# Fitting a nanobody to a VapC toxin

How does a binder grip a surface that is both charged and greasy? This site, on a VapC family toxin of a type II toxin-antitoxin system from a Gemmatimonadota bacterium, mixes arginines and glutamates with hydrophobic side chains. Covering it means replacing the water around those charges while matching the shape between them.

Target: MNMVIDTSAIIASVMRGPERDALAEAASGHVLIAPGFVRWEVCQALSVMIRQKGIDVVEARRGMEILDNIPLRYVDVDMEQVLSIASRMKGVAADAFLLETAVRYNAPLLTLDRSLGRAAESLGIDVVRMGNQGG

Starting nanobody: QVQLQESGGGLVQAGGSLRLSCAASGSTSGKNVMDWDRQAPGKQRELVATISSDGTTDYADSVKGRFTISRDNAKNTVYLQMNSLKPEDTAVYYCNAYVSIGRYLGRYYWGQGTQVTVSS

A model of the two together, with the target as the first chain:
């Protein structure tokens, strides 16, 4: 059914990260959803990586091209619930958007961010466990 | 399952040209992105050129104007025309494909590489 995907998992998928095959397997058979800001956050993260000389611009542009091959459904969030979740959390406020989406859609969360994963578990959200990385 | 086979590498003098080929076999239906990467001894692998299934191309700055990526979809083959070769172009060149086969996240496939050596 639905599965929430965050920026960390998207970047690993589109930038040929070591987790890419395990992420593809874990996402198989699910409709990938994310709050709309995630698209913005991917571009911002790639921009930071360019400035830090971790990738060049041609690699970032290819990553965005690959993202266009992912049929990701961007969804709205309930802002009152986002604020409620954020008031109970420590850490990055943007995580509350991902958590609200997972709660609203009763969907598991696919992420490589351990802090977001722990926050999700504290709210009763299933965090997708990946098997061994593909070979 | 997709398999990639590179060919066309070899030894060439500076200023010369080579044309690399990457033939894909297996199931390649749908959209894909095909790349040429290279890795010189002791250096990190770098993206050289990329081409989408709709024909959109992009290049690393170091090869712009000298290299041309193209594809023949009927033959499932991608080419890299390398002109005005320099000794710094010496590397193993790898073909890579990102292929979506009915899944939301696609898979990456790699060839074994072909050696290009440019003598001064």
């Amino acid at each position: 059914m639905n599965m929430v995907i965050d920026t960390s998992a998207i970047i690993a998928s589109v930038m040929r990260g070591p987790e890419r095959d395990a992420l593809a397997e874990a996402a198989s058979g699910h409709v990938l959803i994310a709050p709309g800001f995630v698209r913005w956050e991917v571009c911002q993260a790639l921009s930071v990586m360019i400035r830090q000389k971790g990738i060049d611009v041609v690699e970032a542009r290819r990553g965005m091209e690959i993202l266009d091959n992912i049929p990701l459904r961007y969804v709205d969030v309930d802002m009152e619930q986002v604020l409620s979740i954020a008031s109970r959390m420590k850490g990055v406020a943007a995580d509350a958007f991902l958590l609200e989406t997972a709660v609203r859609y009763n969907a598991p969360l696919l992420t490589l961010d351990r802090s977001l994963g722990r926050a999700a578990e504290s709210l009763g959200i299933d965090v997708v466990r990946m098997g061994n990385q593909g070979g | 399952q997709v398999q990639l086979q590179e060919s066309g590498g070899g030894l060439v003098q500076a200023g010369g040209s080579l044309r690399l080929s990457c033939a894909a076999s297996g199931s390649t239906s749908g959209k894909n992105v095909m790349d040429w990467d290279r890795q010189a001894p002791g250096k990190q692998r770098e993206l050289v050129a990329t081409i989408s299934s709709d024909g959109t191309t992009d290049y690393a700055d170091s090869v712009k104007g000298r290299f041309t990526i193209s594809r023949d979809n009927a033959k499932n083959t991608v080419y890299l025309q390398m002109n005005s070769l320099k000794p710094e172009d010496t590397a193993v060149y790898y073909c890579n494909a990102y292929v979506s086969i009915g899944r939301y996240l696609g898979r990456y496939y790699w060839g074994q590489g072909t050696q290009v050596t440019v003598s001064s």

All structures and effects here came from modelling, and none was tested experimentally. Residues are numbered sequentially along each chain, without an antibody scheme. Each round edited the nanobody and compared it with the parent sequence, the best design up to then.

## Round 1: D35->N

The CDR1 edit D35->N was predicted to bind far worse, and no reliable complex emerged. The aspartate had formed salt bridges with target R16 and R62. Asparagine is similar in size but neutral, which suggested that the negative charge mattered.

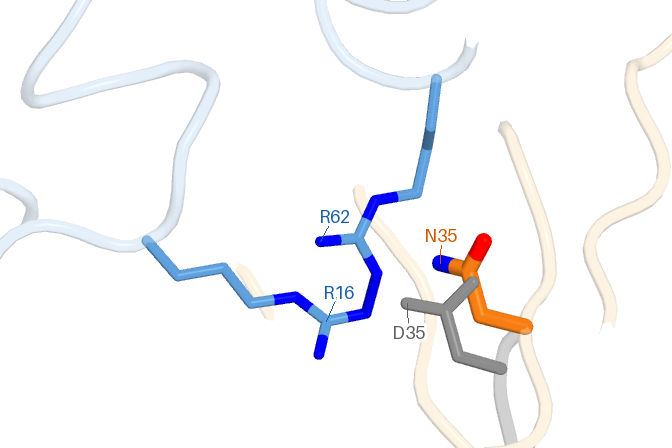
D35->N beside target R16 and R62, with the old side chain gray, the new one orange and target residues blue. Throughout, dashed lines are the polar contacts of just the one model drawn; some don't hold up in repeat predictions, and the text doesn't count them.

## Round 2: Y104->F

In CDR3, Y104->F left the modelled interaction about as strong as before. Tyrosine had only grazed target A27, H30 and P71, while phenylalanine rested against S28 and G29. Binder T50 also reached target R62. The hydroxyl seemed dispensable, but the parent sequence stayed.

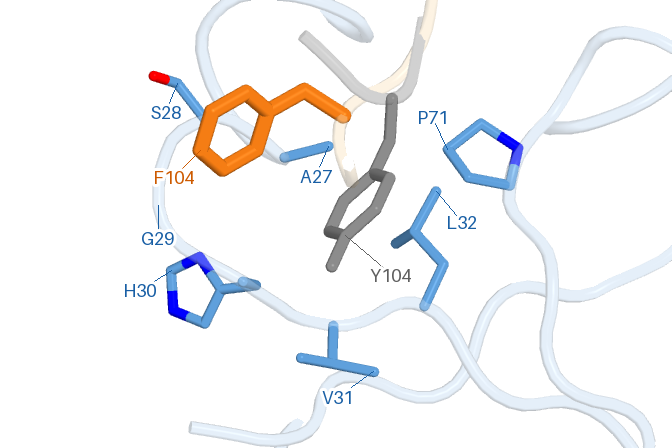
Y104->F with target A27 through L32 and P71.

## Round 3: D35->K

With D35->K, the nanobody was much less likely to bind, by the model, and its position became uncertain. Lysine put a positive charge where aspartate had paired with target R16 and R62, probably turning attraction into repulsion.

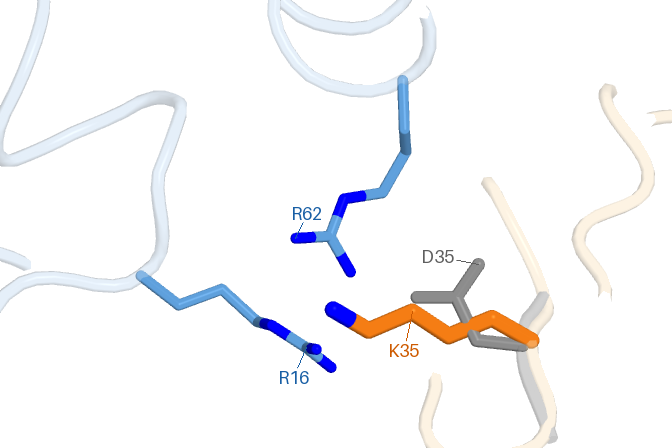
D35->K laid onto the parent's pose, beside target R16 and R62.

## Round 4: Y108->M

Y108->M, in CDR3, was expected to be a far weaker binder and gave no dependable pose. Tyrosine had hydrogen-bonded to the backbone of target S13 and V14 while lying against R16, R20 and I66. Methionine offers neither a hydroxyl nor a flat ring, and either loss could have mattered.

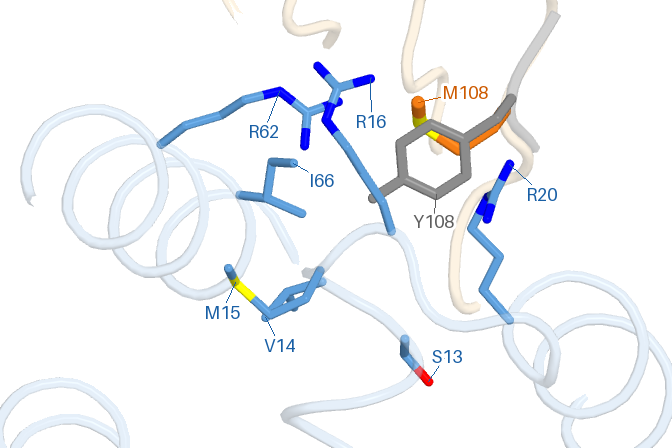
Y108->M among target S13 through R16, R20, R62 and I66.

## Round 5: Y98->V

The CDR3 edit Y98->V was computed to be highly unfavorable, with no convincing placement on the target. The tyrosine had leaned on target I66. Valine is hydrophobic, but its short, branched side chain probably could not fill in for a ring.

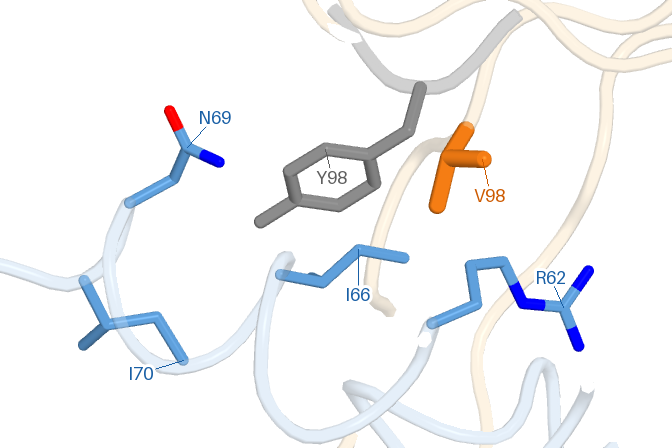
Y98->V laid onto the parent's pose, near target R62, I66, N69 and I70.

## Round 6: L105->F

L105->F, also in CDR3, made the modelled interaction far weaker and left the arrangement unresolved. Leucine had nestled among target L23, A24, A27, L32 and I70. That hydrophobic pocket was probably too tight, or the wrong shape, for a rigid aromatic ring.

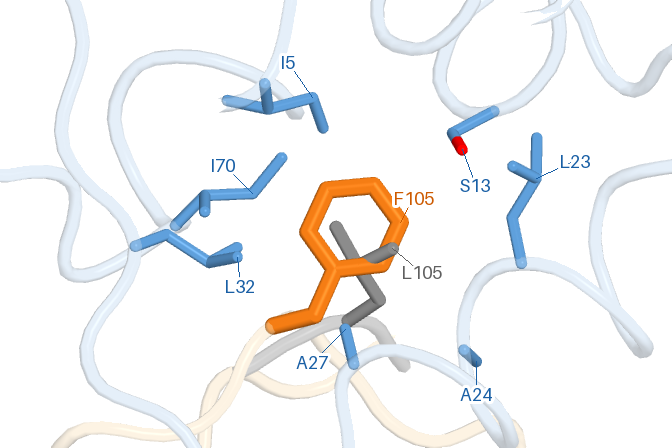
L105->F with target I5, S13, L23, A24, A27, L32 and I70.

## Round 7: Y104->P

Y104->P was predicted to bind far better. Where tyrosine had skimmed the surface, proline sat against target A27, S28 and L32. Its compact ring also restricts the backbone, and may have held neighboring binder L105 in its pocket in a way neither aromatic residue could. This became the parent sequence.

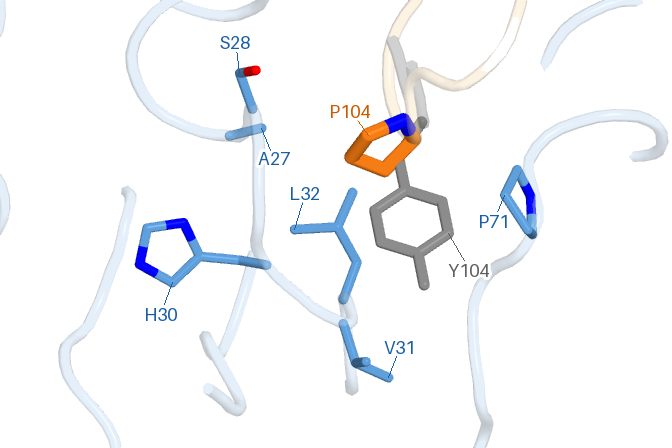
Y104->P near target A27, S28, H30, V31, L32 and P71.

## Round 8: Y108->M

On the new parent, Y108->M was expected to be a weaker binder. Methionine still touched target R16 and R20, but lost tyrosine's contact and backbone hydrogen bond with S13. Binder N96 also lost its hydrogen bonds to target R16 and R62, and binder W110 left R16. The tyrosine apparently helped organize its surroundings, and it was retained.

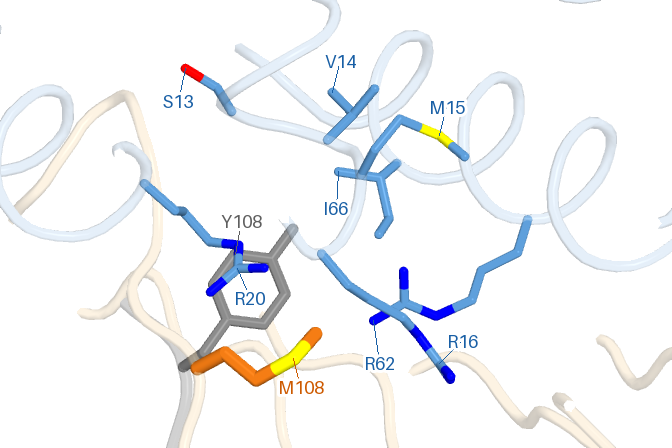
Y108->M in the P104 design, with target S13 through R16, R20, R62 and I66.

## Round 9: L105->G

The model made L105->G far less likely to bind and could not settle on a pose. In this parent, leucine's pocket also included target I5 and S13. Glycine has no side chain to bury, so it presumably left the pocket empty and loosened the loop.

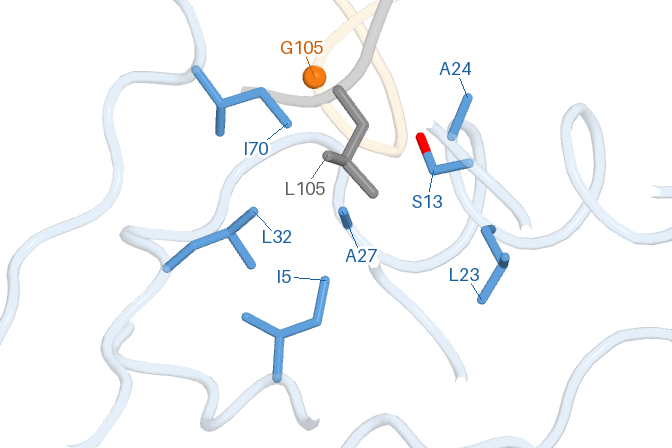
L105->G laid onto the parent's pose, with target I5, S13, L23, A24, A27, L32 and I70.

## Round 10: R103->Y

Predicted binding was essentially unchanged by R103->Y in CDR3. Arginine had only brushed target A24, E25 and S28, whereas tyrosine settled against S28. Binder D58 drew closer to target R61, and binder N96 lost its hydrogen bond to target R62. The arginine's charge seemed to contribute little, and the edit was not kept.

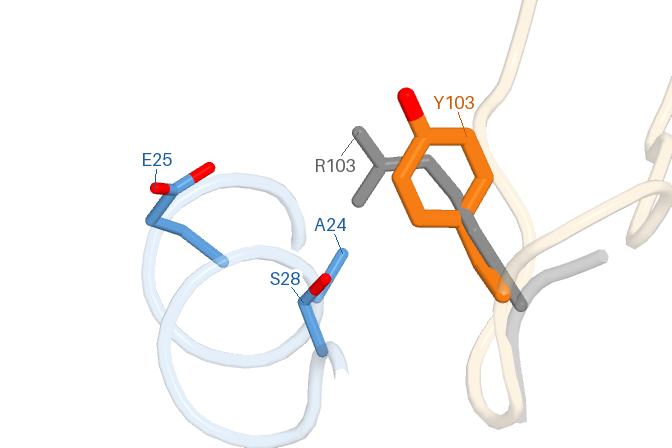
R103->Y beside target A24, E25 and S28.

## Round 11: R103->G

R103->G was computed to be favorable. Glycine itself hardly met target S28, but the backbone of binder G102 gained a hydrogen bond to it, and binder P104 reached target P71. Binder N96 again lost its bond to target R62. Since tyrosine had removed the charge without benefit, the gain probably came from glycine's small size or backbone freedom. It joined P104 in the parent sequence.

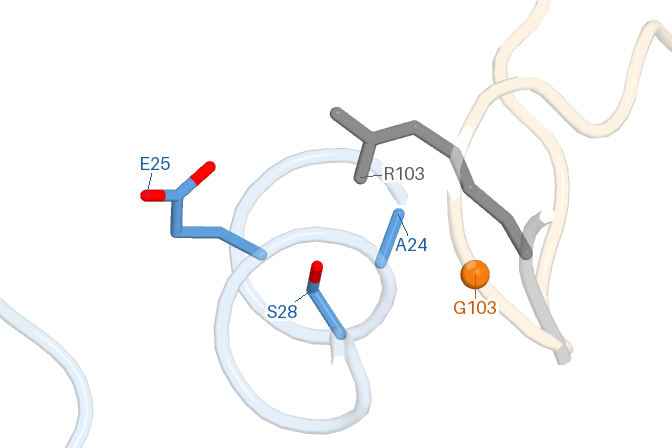
R103->G beside target A24, E25 and S28.

## Round 12: S52->T

In CDR2, S52->T made no appreciable difference to the modelled interaction. Serine lay only loosely against target E65 in this parent, and threonine made fuller contact. An added methyl group beside a carboxylate apparently offered little, so serine remained.

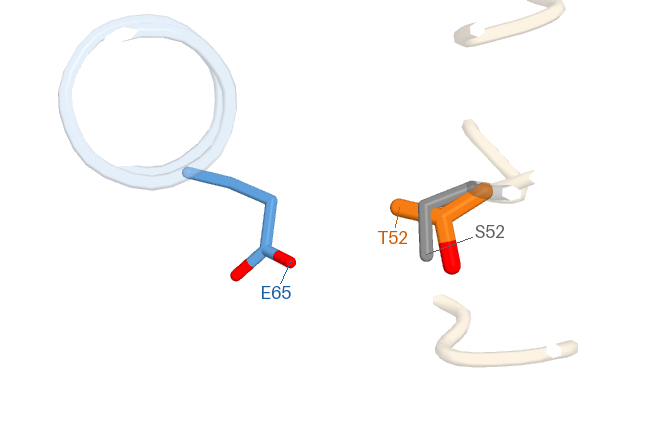
S52->T next to target E65.

## Round 13: Y98->H

Y98->H was predicted to bind better. Histidine kept tyrosine's contact with target I66, and binder Y108 now touched I66 too. Binder D54 was no longer close to the like-charged target E65, although the hydrogen bond from binder G102 to target S28 disappeared. A smaller ring may have let the surfaces settle while keeping the flat face that valine lacked. The edit was carried forward.

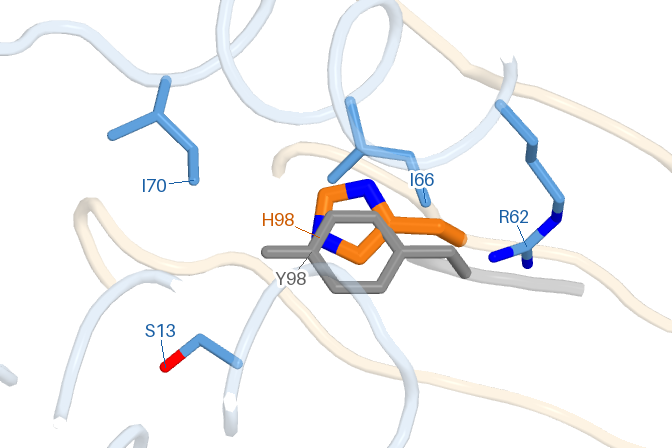
Y98->H with target S13, R62, I66 and I70.

## Round 14: D58->E

The modelled interaction got weaker with the CDR2 edit D58->E. Glutamate preserved the salt bridge to target R61 but gave up aspartate's contact with target V58. Binder K64 moved away from the like-charged R61, evidently without compensating. The shorter acid seemed to fit more closely, and it stayed.

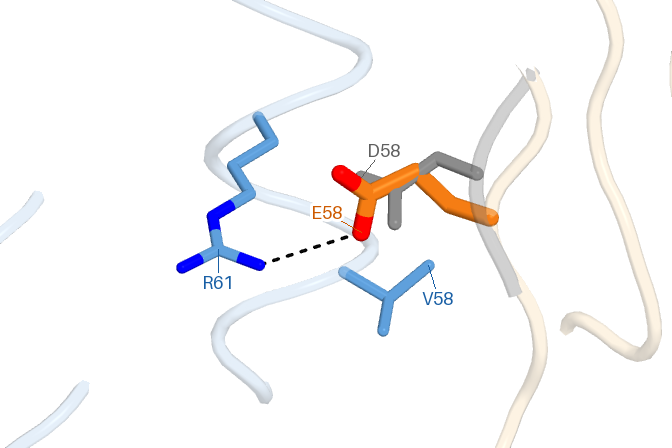
D58->E beside target V58 and R61.

## Round 15: L105->V

L105->V was expected to be a much weaker binder. Valine touched target S13 and A24 but no longer reached I5, L23, A27, L32 or I70. Binder R107 lost target A24 and its salt bridge to E25. Binder P104 shifted from target P71 to S28, and binder S100 met target N69. A side chain just one carbon shorter apparently underfilled the pocket and disturbed the loop.

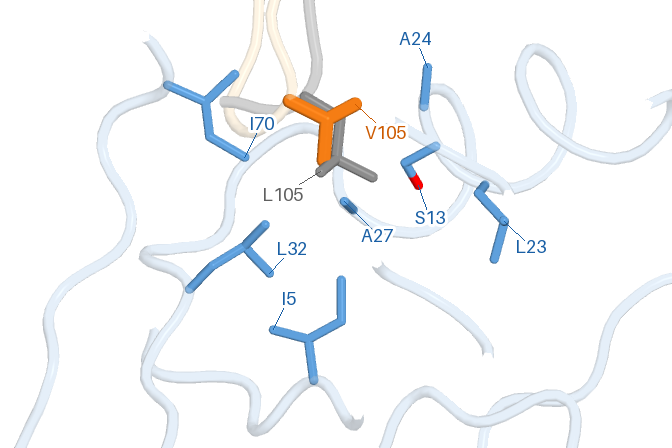
L105->V with target I5, S13, L23, A24, A27, L32 and I70.

## Round 16: Y108->R

Y108->R was computed to be strongly unfavorable, and no trustworthy complex was found. Tyrosine had bonded to the backbone of target S13 and V14 and touched R16, R20 and I66. Arginine can donate hydrogen bonds, but it removed the aromatic ring and brought positive charge toward the target's arginines, a likely source of repulsion.

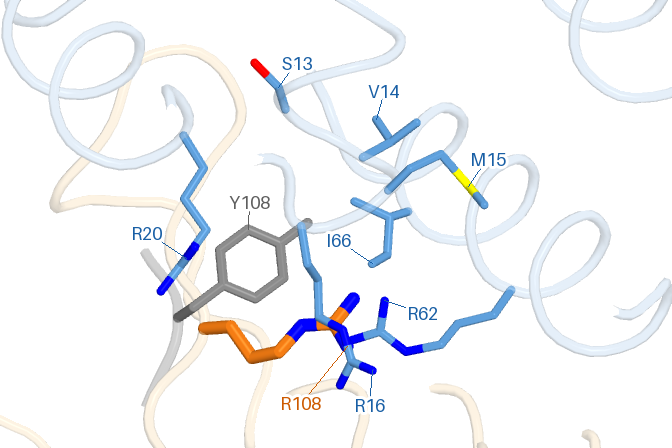
Y108->R laid onto the parent's pose, with target S13 through R16, R20, R62 and I66.

## Round 17: K31->I

With K31->I in CDR1, the design was about as likely to bind as its parent, by the model. Lysine had touched target N69, while isoleucine found no lasting partner and binder N32 took over that contact. Binder S52 and D54 both approached target E65, the latter bringing like charges together. Position 31 appeared peripheral, and lysine stayed.

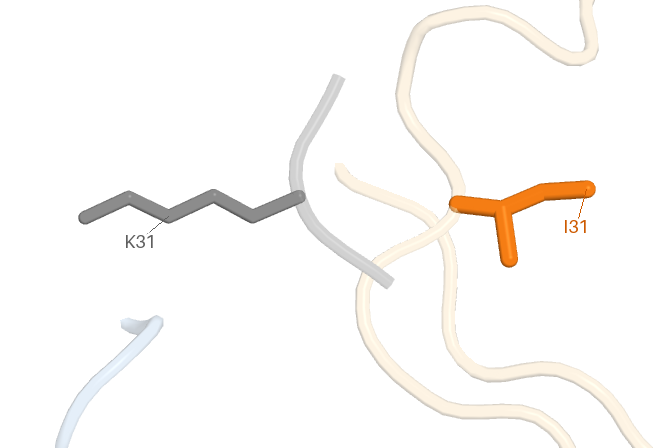
K31->I with the old binder laid onto the new pose, and no target residue near enough to draw.

## What the predictions favor

The best design carried Y98->H+R103->G+Y104->P. It was predicted to bind far better than the starting nanobody, with a confidently modelled interface.

Final nanobody: QVQLQESGGGLVQAGGSLRLSCAASGSTSGKNVMDWDRQAPGKQRELVATISSDGTTDYADSVKGRFTISRDNAKNTVYLQMNSLKPEDTAVYYCNAHVSIGGPLGRYYWGQGTQVTVSS

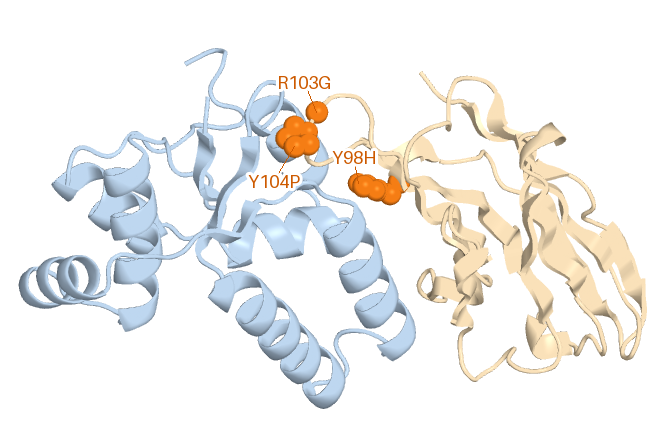
The final complex, with the target pale blue, the binder pale orange and the side chains that differ from the start as orange spheres.

The predictions favored a binder built around L105, Y108 and D35. Leucine at 105 filled the target's hydrophobic pocket, where both larger and smaller replacements were heavily penalized. Tyrosine at 108 combined backbone hydrogen bonding with a flat face against target R16 and R20. Aspartate at 35 answered target R16 and R62, and the short acid D58 paired with target R61 while touching V58. Binder D37, L47, R107 and W110 also made contacts but were never varied.

Around that core, the model preferred glycine at 103, proline at 104 and histidine's small ring at 98, against target I66. Positions 31 and 52 tolerated the edits tried. The changes to avoid, by these predictions, were neutralizing or reversing D35, lengthening D58, resizing L105, giving up the ring at 98 or 108, and placing positive charge at 35 or 108 beside the target's arginines.